# Side-chain swaps in a minibinder against a bacterial DUF4406 domain-containing protein

The target is a bacterial DUF4406 domain-containing protein.

Target sequence: MRLYLAGPMTGYPDYNYPAFFAAADALRHAGYTILNPADIGLHPTWTWADYMRVGLDTLTTHAEAVAVLPGWEASRGARLEVRLARRLGLRVHTVFTWHALTPLFIPRRFTWSASAASVARILDSQ

Starting binder sequence: MSSEPKYTLVIRIKDDETGEREFTIKDARSKEEVAEILKEIVRPEDLEEVLRELNPDDPENDFVKEKREEDGRTVTVWILLQRR

Computed backbone of the complex, before any changes:
Amino acid sequence: MRLYLAGPMTGYPDYNYPAFFAAADALRHAGYTILNPADIGLHPTWTWADYMRVGLDTLTTHAEAVAVLPGWEASRGARLEVRLARRLGLRVHTVFTWHALTPLFIPRRFTWSASAASVARILDSQ
Amino acid sequence: MSSEPKYTLVIRIKDDETGEREFTIKDARSKEEVAEILKEIVRPEDLEEVLRELNPDDPENDFVKEKREEDGRTVTVWILLQRR
Repeated sequence: MRLYLAGPMTGYPDYNYPAFFAAADALRHAGYTILNPADIGLHPTWTWADYMRVGLDTLTTHAEAVAVLPGWEASRGARLEVRLARRLGLRVHTVFTWHALTPLFIPRRFTWSASAASVARILDSQ
Repeated sequence: MSSEPKYTLVIRIKDDETGEREFTIKDARSKEEVAEILKEIVRPEDLEEVLRELNPDDPENDFVKEKREEDGRTVTVWILLQRR
């Protein structure tokens, strides 16, 4: 299952990258595939909107669910990602909850790129 | 301080045939400024509908519409308005 990480970056020490990498590592060891925005890295010429464009594109194209980090409720970017995920019908849980669900891991439902087509159809049918 | 943006406007335009997509993300200080931004993106006949349907205080509110462009391609427009 591909989990997109959502959480605060702006205003945190090191853009909160240590928390993102720690969450990704823990969830990968639990058997999830992690789409980690911190892997984008620093781009000196990018605006906040540029980072969000990449993140929202990754979320809408590849994510099957969302894992939220502490403090996401106050993050403008994370709130947008969660709101879009809810529109897509994706499950949203904390990193802690996803880790606790490991024995109940929902198998990836893969049929000829159905995940990408399903996401696009949800957005397009609205 | 009184000029601080109050809203984030997110627009996705997707070409329904190719699947190519583009996100536009803009800050706005008022709903009037949102309307000015949208005038450059939506047709005039859709603008009133979009402004009526967008609600930044409803987390499940958005606008989605399939449109045929003048060059014959079909696009899907998705619009979200979020209070900052």

All structures and binding effects here are model predictions, and experiments might show something different.

## Round 1: R83Q

R83Q, at the end of the binder's fourth strand, is predicted to improve binding greatly. The arginine makes a backbone hydrogen bond to target R79, whereas the glutamine has no lasting contact. Elsewhere, binder T8 moves from target W48 to L80, binder F23 reaches target T60, and binder D58 and N61 lose backbone bonds to target R83. These shifts do not clearly explain the gain. Q83 is carried forward.

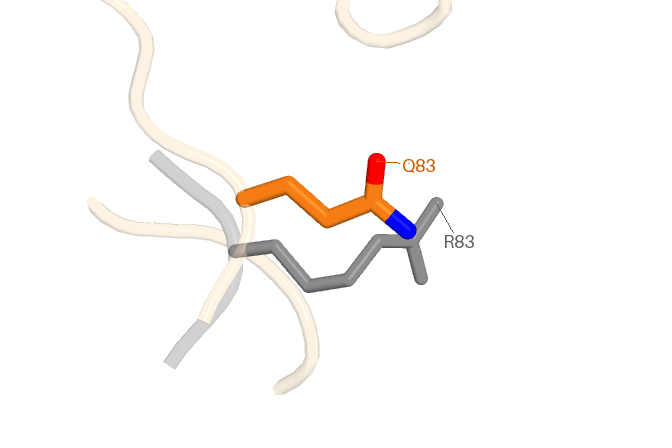
R83Q, with the old side chain gray and the new one orange; target residues, blue in the close-ups, are too distant to appear here. These views use one predicted model apiece and draw its polar contacts as dashes; the text goes by what most predictions agree on, which may be fewer bonds.

## Round 2: F23K

With F23K, on the second strand, predicted affinity decreases sharply. The phenylalanine lies against target R53, L56, D57 and T60, while the lysine variant cannot be placed reliably on the target. A flexible, charged chain is probably a poor substitute for a broad ring here, even with an aspartate nearby. F23 stays.

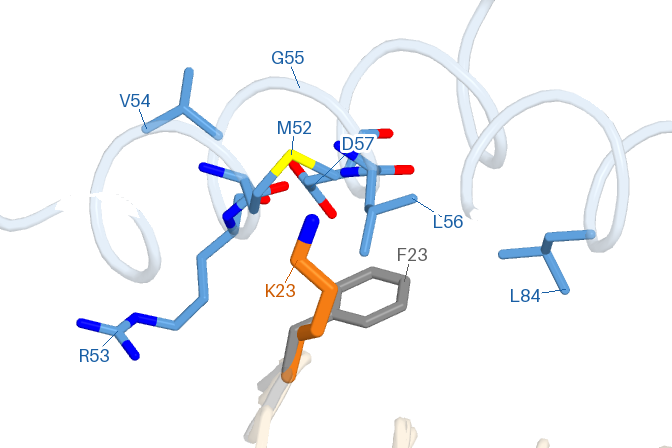
F23K laid onto the earlier pose, with target residues including R53, L56 and D57.

## Round 3: R84N

Swapping the binder's C-terminal residue, R84N, is computed to be favorable. The arginine rests against target R76, bringing like charges together. Asparagine keeps the contact without the charge, so relief of repulsion is a likely reason. Binder E4 also comes to touch target R76. N84 joins the best design so far.

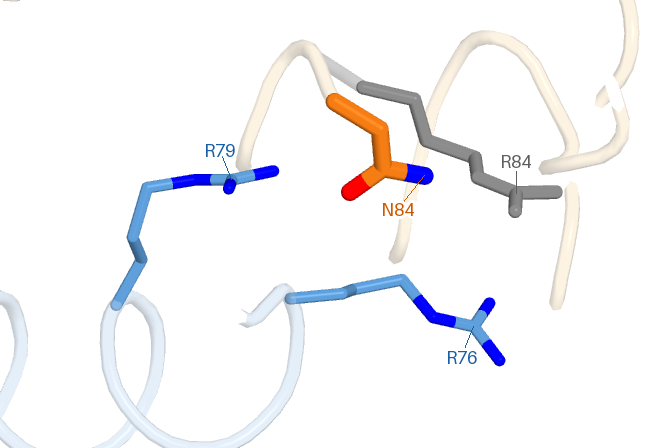
R84N with target R76 and R79.

## Round 4: F23Y

F23Y is predicted to impair binding. Tyrosine still meets target R53, L56 and D57, and it forms a backbone hydrogen bond to R53 and a hydrogen bond to T60. However, the ring's packing on T60 goes, as does binder R21's contact with target T61. The new bonds may not repay the cost of taking a hydroxyl out of water. The swap is dropped.

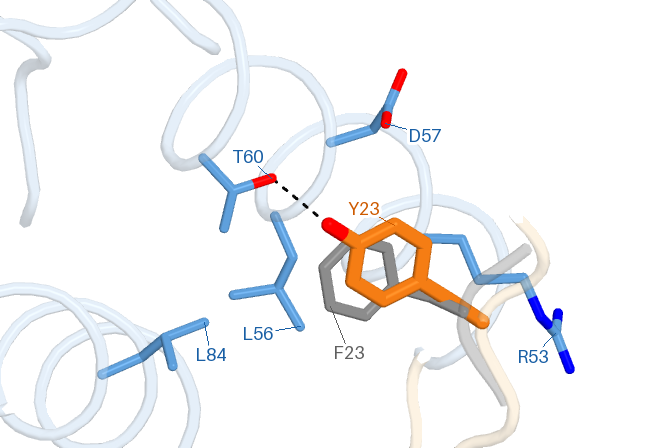
F23Y with target R53, L56, D57, T60 and L84.

## Round 5: F23W/V34I/Q82G

Predicted affinity increases with F23W/V34I/Q82G. Tryptophan keeps the phenylalanine's contacts, extends to target L84 and hydrogen-bonds to target D57. Position 34, in the binder's first helix, stays off the target. On the fourth strand, Q82 bonds to the backbone of target R76 and L80 and packs against R79, L80 and R83, while glycine only grazes L80. Binder E60 gains a salt bridge to target R87, and Q83 a backbone bond to target R79.

The larger ring is a plausible contributor, but the swaps arrive together and none can be credited alone. All three are kept.

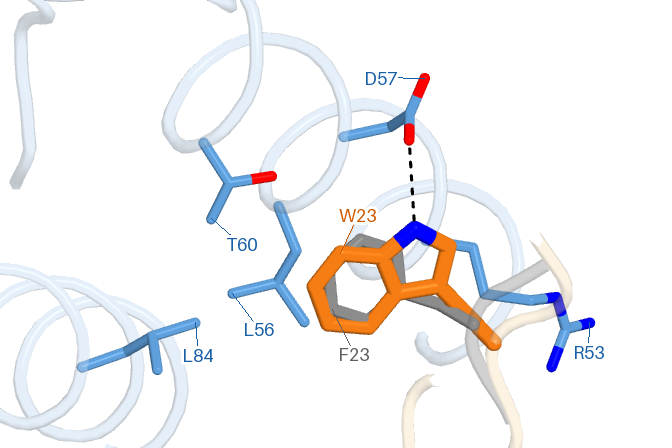
F23W with target R53, L56, D57, T60 and L84.

## Round 6: E60L/F63L/N84E

E60L/F63L/N84E is computed to be highly unfavorable. Beforehand, the binder's loop residue E60 holds target R87 through a salt bridge and a backbone bond, F63 on the third strand covers target L84 and R87, and N84 touches target R76. The variant has no dependable binding pose. Losing both an acid and a ring beside R87 could be responsible, though the effects cannot be separated. None is kept.

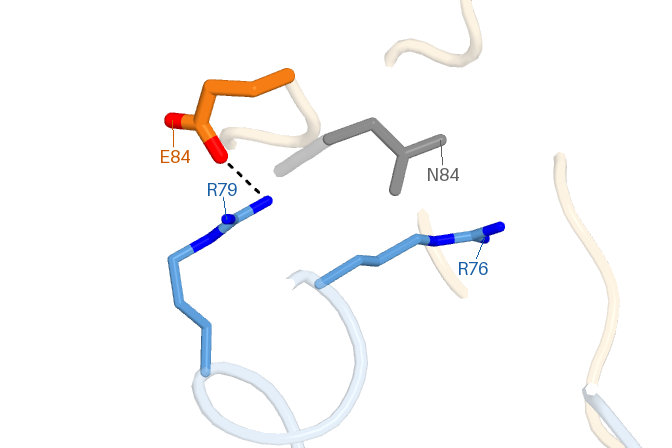
N84E with target R76 and R79.

## Round 7: W23Y

Under W23Y, predicted affinity decreases steeply. Tyrosine again bonds to target R53 and T60, but gives up tryptophan's packing on T60 and L84 and its hydrogen bond to D57. Together with round 4, this suggests that covering the patch matters more than adding a hydroxyl. W23 remains.

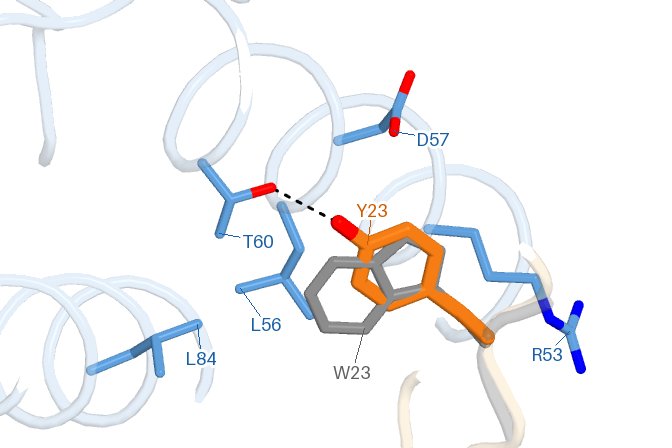
W23Y with target R53, L56, D57, T60 and L84.

## Round 8: Q83R

Q83R, which reverses the first swap, leaves predicted affinity essentially unchanged. Either residue makes the same backbone hydrogen bond to target R79, a contact that needs no particular side chain. The large gain in round 1 therefore seems to depend on the surrounding sequence, and is no evidence of a general need for glutamine. The best design so far keeps Q83.

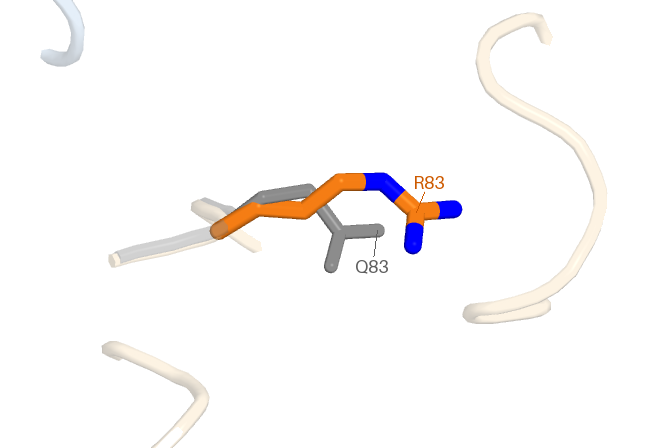
Q83R, with no target residue near enough to be drawn.

## Round 9: F63Y

F63Y is computed to be unfavorable. Phenylalanine packs against target L84 and R87, but tyrosine makes no persistent contact. Binder P59 and E60 also lose their backbone bond and salt bridge, respectively, to target R87. The hydroxyl may fit poorly here and unsettle the neighboring loop. F63 is retained.

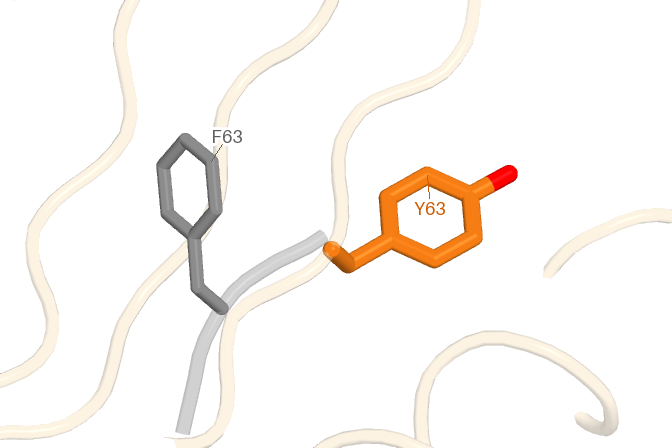
F63Y, with the old binder laid onto the new pose and no target residue near enough to be drawn.

## Round 10: D62E/W78Q/G82M

The combination D62E/W78Q/G82M is predicted to impair binding severely. In the binder's loop, D62 forms salt bridges with target R83 and R87, while the longer glutamate only brushes R83. On the fourth strand, W78 packs against target T60 and L88, and glutamine reaches neither. Methionine adds packing on target R79 and L80. The lost bridges and aromatic surface probably outweigh that addition, though their shares are unknown. All three swaps are discarded.

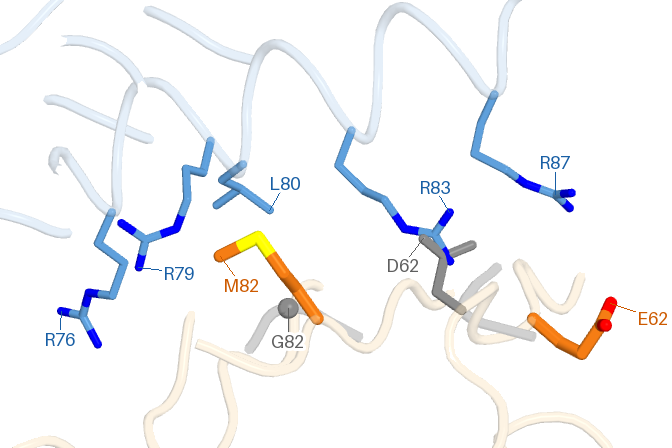
D62E and G82M with target R76, R79, L80, R83 and R87.

## Round 11: E60D/F63Q/W78V

Predicted affinity decreases greatly with E60D/F63Q/W78V, and no convincing complex emerges. The swaps shorten the acid that pairs with target R87 and remove the rings covering target L84, R87, T60 and L88. Loss of nonpolar contact is a reasonable guess, but the round does not show whether aspartate alone would serve at binder position 60. The design stays as it is.

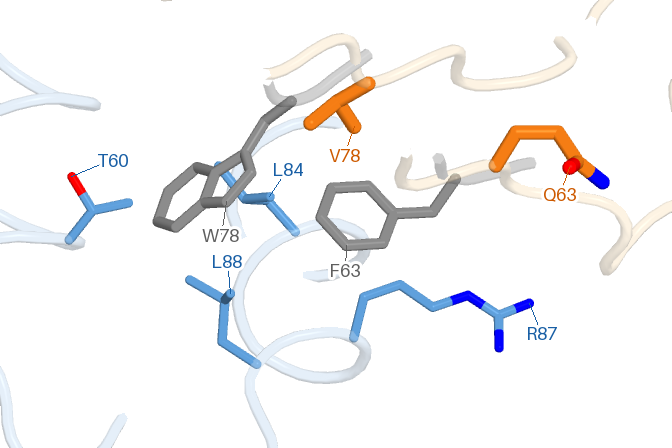
W78V and F63Q laid onto the earlier pose, with target T60, L84, R87 and L88.

## Round 12: W23K

W23K is computed to be strongly unfavorable. As in round 2, lysine leaves the binder without a trustworthy pose. It presumably cannot replace the indole's broad contact with target R53, L56, D57, T60 and L84. Tryptophan stays.

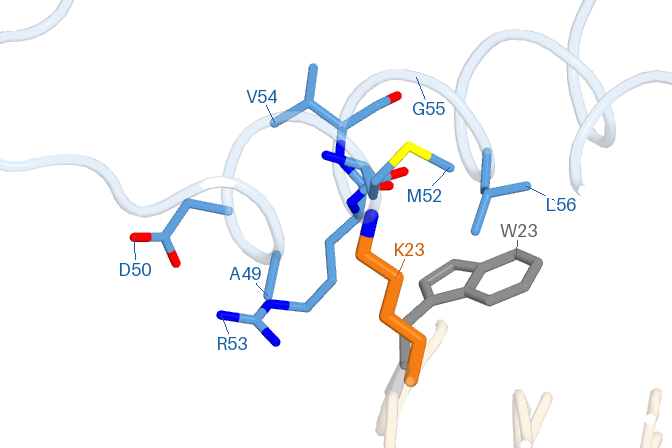
W23K laid onto the earlier pose, with target residues including M52, R53 and L56.

## Round 13: D62K

The charge reversal D62K is predicted to impair binding. Aspartate's salt bridges to target R83 and R87 give way to a glancing contact with R83, and binder E60 loses its bridge to R87 too. A positive side chain is likely unwelcome beside these arginines. D62 is kept.

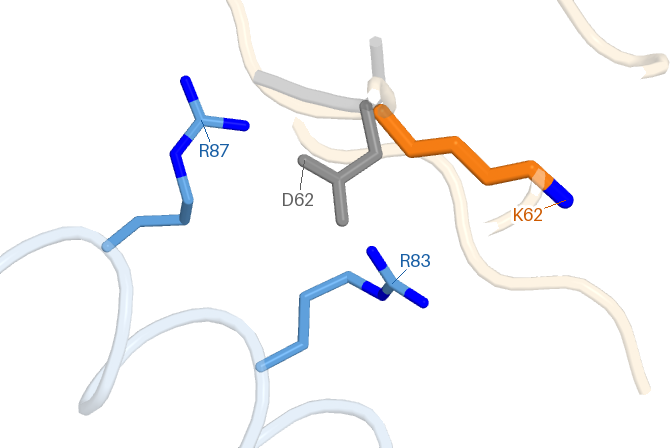
D62K with target R83 and R87.

## Round 14: T8V

T8V, on the first strand, is predicted to impair binding substantially. Valine is about the same size as threonine and still packs on target L80, but lacks the hydroxyl to hydrogen-bond with target R76. More distant contacts also go, including binder I25 with target A49 and binder E60's bridge to target R87. The hydroxyl may help position the whole sheet. T8 remains.

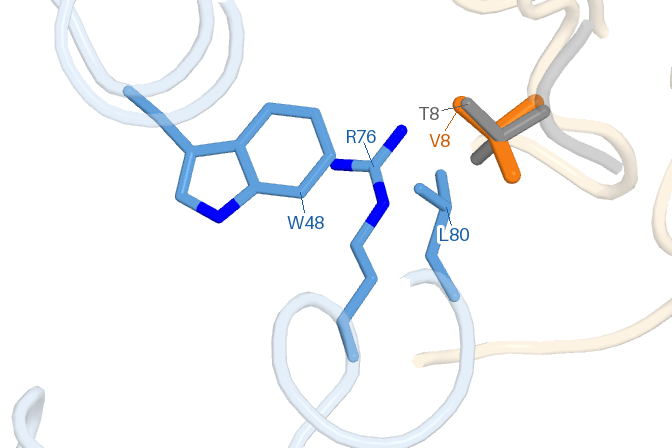
T8V with target W48, R76 and L80.

## Round 15: F63E

With F63E, predicted affinity decreases by a wide margin. Glutamate might seem a natural partner for target R87, yet it hardly reaches that residue and leaves target L84 uncovered. Binder W23 also loses contact with L84. Given the tyrosine result, this site appears to prefer a wholly nonpolar ring. The swap is not adopted.

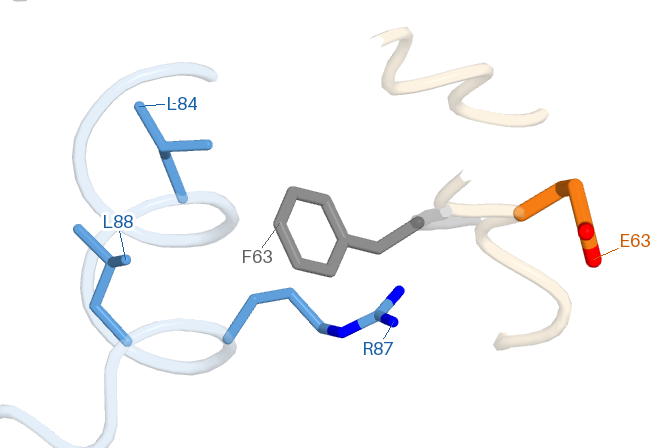
F63E with target L84, R87 and L88.

## Round 16: E60V/F63M/L80V

E60V/F63M/L80V is computed to be very unfavorable. V60 and M63 keep none of their predecessors' steady contacts with target R87 and L84. On the fourth strand, binder L80 packs on target L80, R83 and L84, and the shorter valine misses L84. Binder D62's bridge to target R87 also breaks. The damage probably reflects a weaker hold around L84 and R87, without pointing to any one swap. None is carried forward.

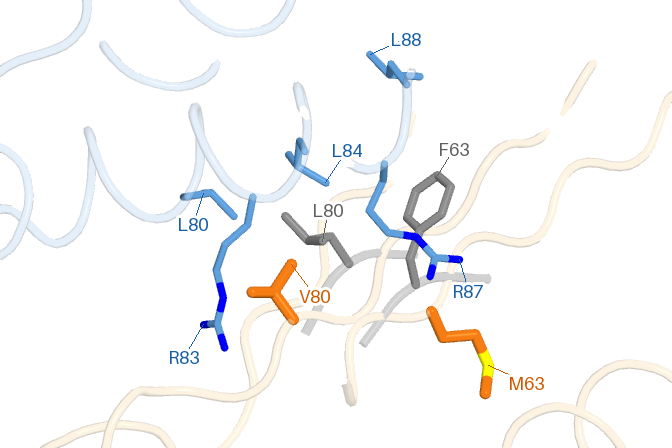
L80V and F63M with target L80, R83, L84, R87 and L88.

## Round 17: R21N

Predicted affinity decreases with R21N, on the second strand. Arginine forms a salt bridge with target D57, which the short, neutral asparagine scarcely contacts. Binder E60's bridge to target R87 is lost as well. Both reach and positive charge seem useful here, and R21 stays.

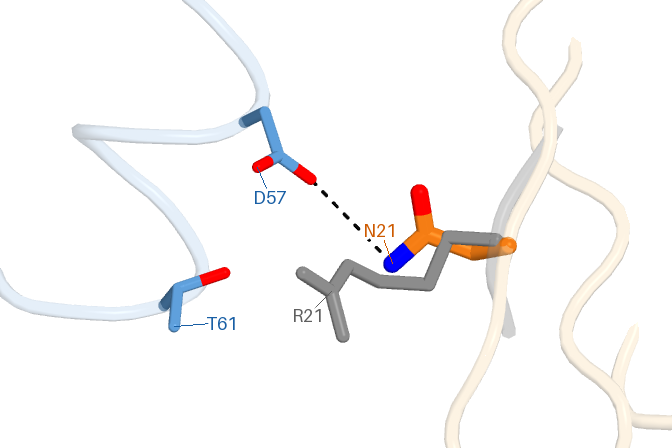
R21N with target D57 and T61.

## Round 18: L80F

The binder swap L80F is computed to be unfavorable. Phenylalanine touches the same target residues as leucine: L80, R83 and L84. Around it, binder W23 loses target L84, E60 loses its bridge to target R87, and D62 stops packing on target R83. The bulkier ring may crowd its neighbors. Leucine is retained.

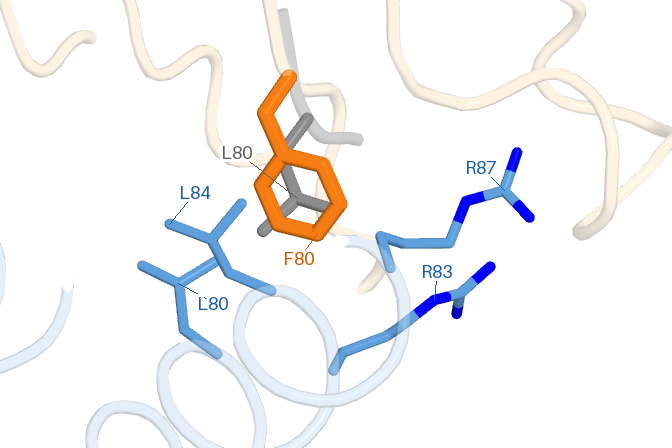
Binder L80F with target L80, R83, L84 and R87.

## Round 19: D27N

D27N, on the second strand, is computed to be about neutral. Aspartate's salt bridge to target R76 becomes a hydrogen bond, suggesting that a polar partner suffices here. The best design so far keeps D27.

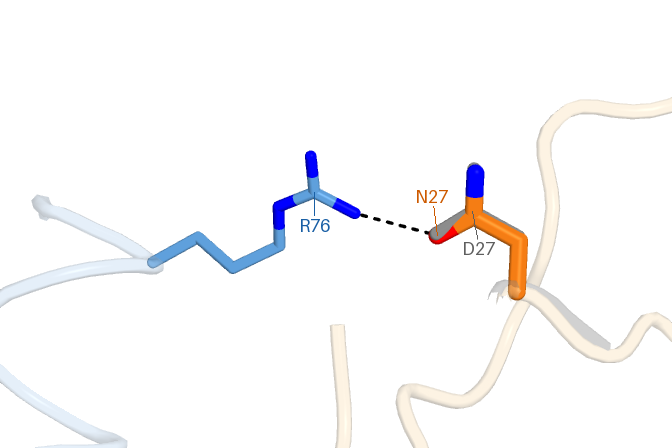
D27N with target R76.

## The resulting design

The best design overall comes from round 5 and carries F23W/V34I/Q82G/R83Q/R84N. Its modelled interface is confident, and its predicted affinity is far higher than that of the starting binder.

Final binder sequence: MSSEPKYTLVIRIKDDETGEREWTIKDARSKEEIAEILKEIVRPEDLEEVLRELNPDDPENDFVKEKREEDGRTVTVWILLGQN

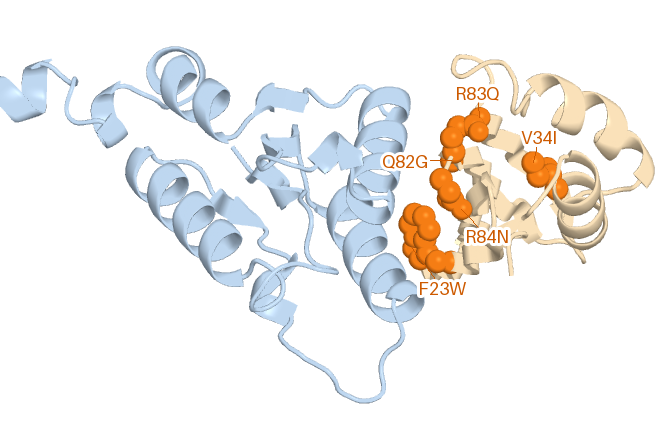
The whole final complex, with the target pale blue, the binder pale orange and the side chains that differ from the start as orange spheres.

## What this target wants from a binder

The predictions favor close nonpolar packing against the target's helices. Binder position 23 needs a broad ring over target R53, L56, D57, T60 and L84: tryptophan serves in the best design, and phenylalanine also outperforms tyrosine and lysine. Position 63 favors phenylalanine against target L84 and R87, and position 80 favors leucine over a bulkier ring. Binder W78 covers target T60 and L88, though it is only swapped in combination. Binder V10 and I25 add packing but are untested.

Around this core, the predictions favor a hydroxyl at binder position 8 for target R76, arginine at 21 for target D57, and aspartate at 62 for target R83 and R87. Binder E60 also pairs with R87, a bridge lost in many of the poorer variants, although no single swap tests it. Position 27 accepts aspartate or asparagine, and in the best design position 83 accepts glutamine or arginine.

The models disfavor positive charge at binder positions 62 and 84, beside the target's arginines. They also disfavor trading the packing rings at 23 and 63 for hydroxyl-bearing or charged side chains, even where a new hydrogen bond or salt bridge looks possible.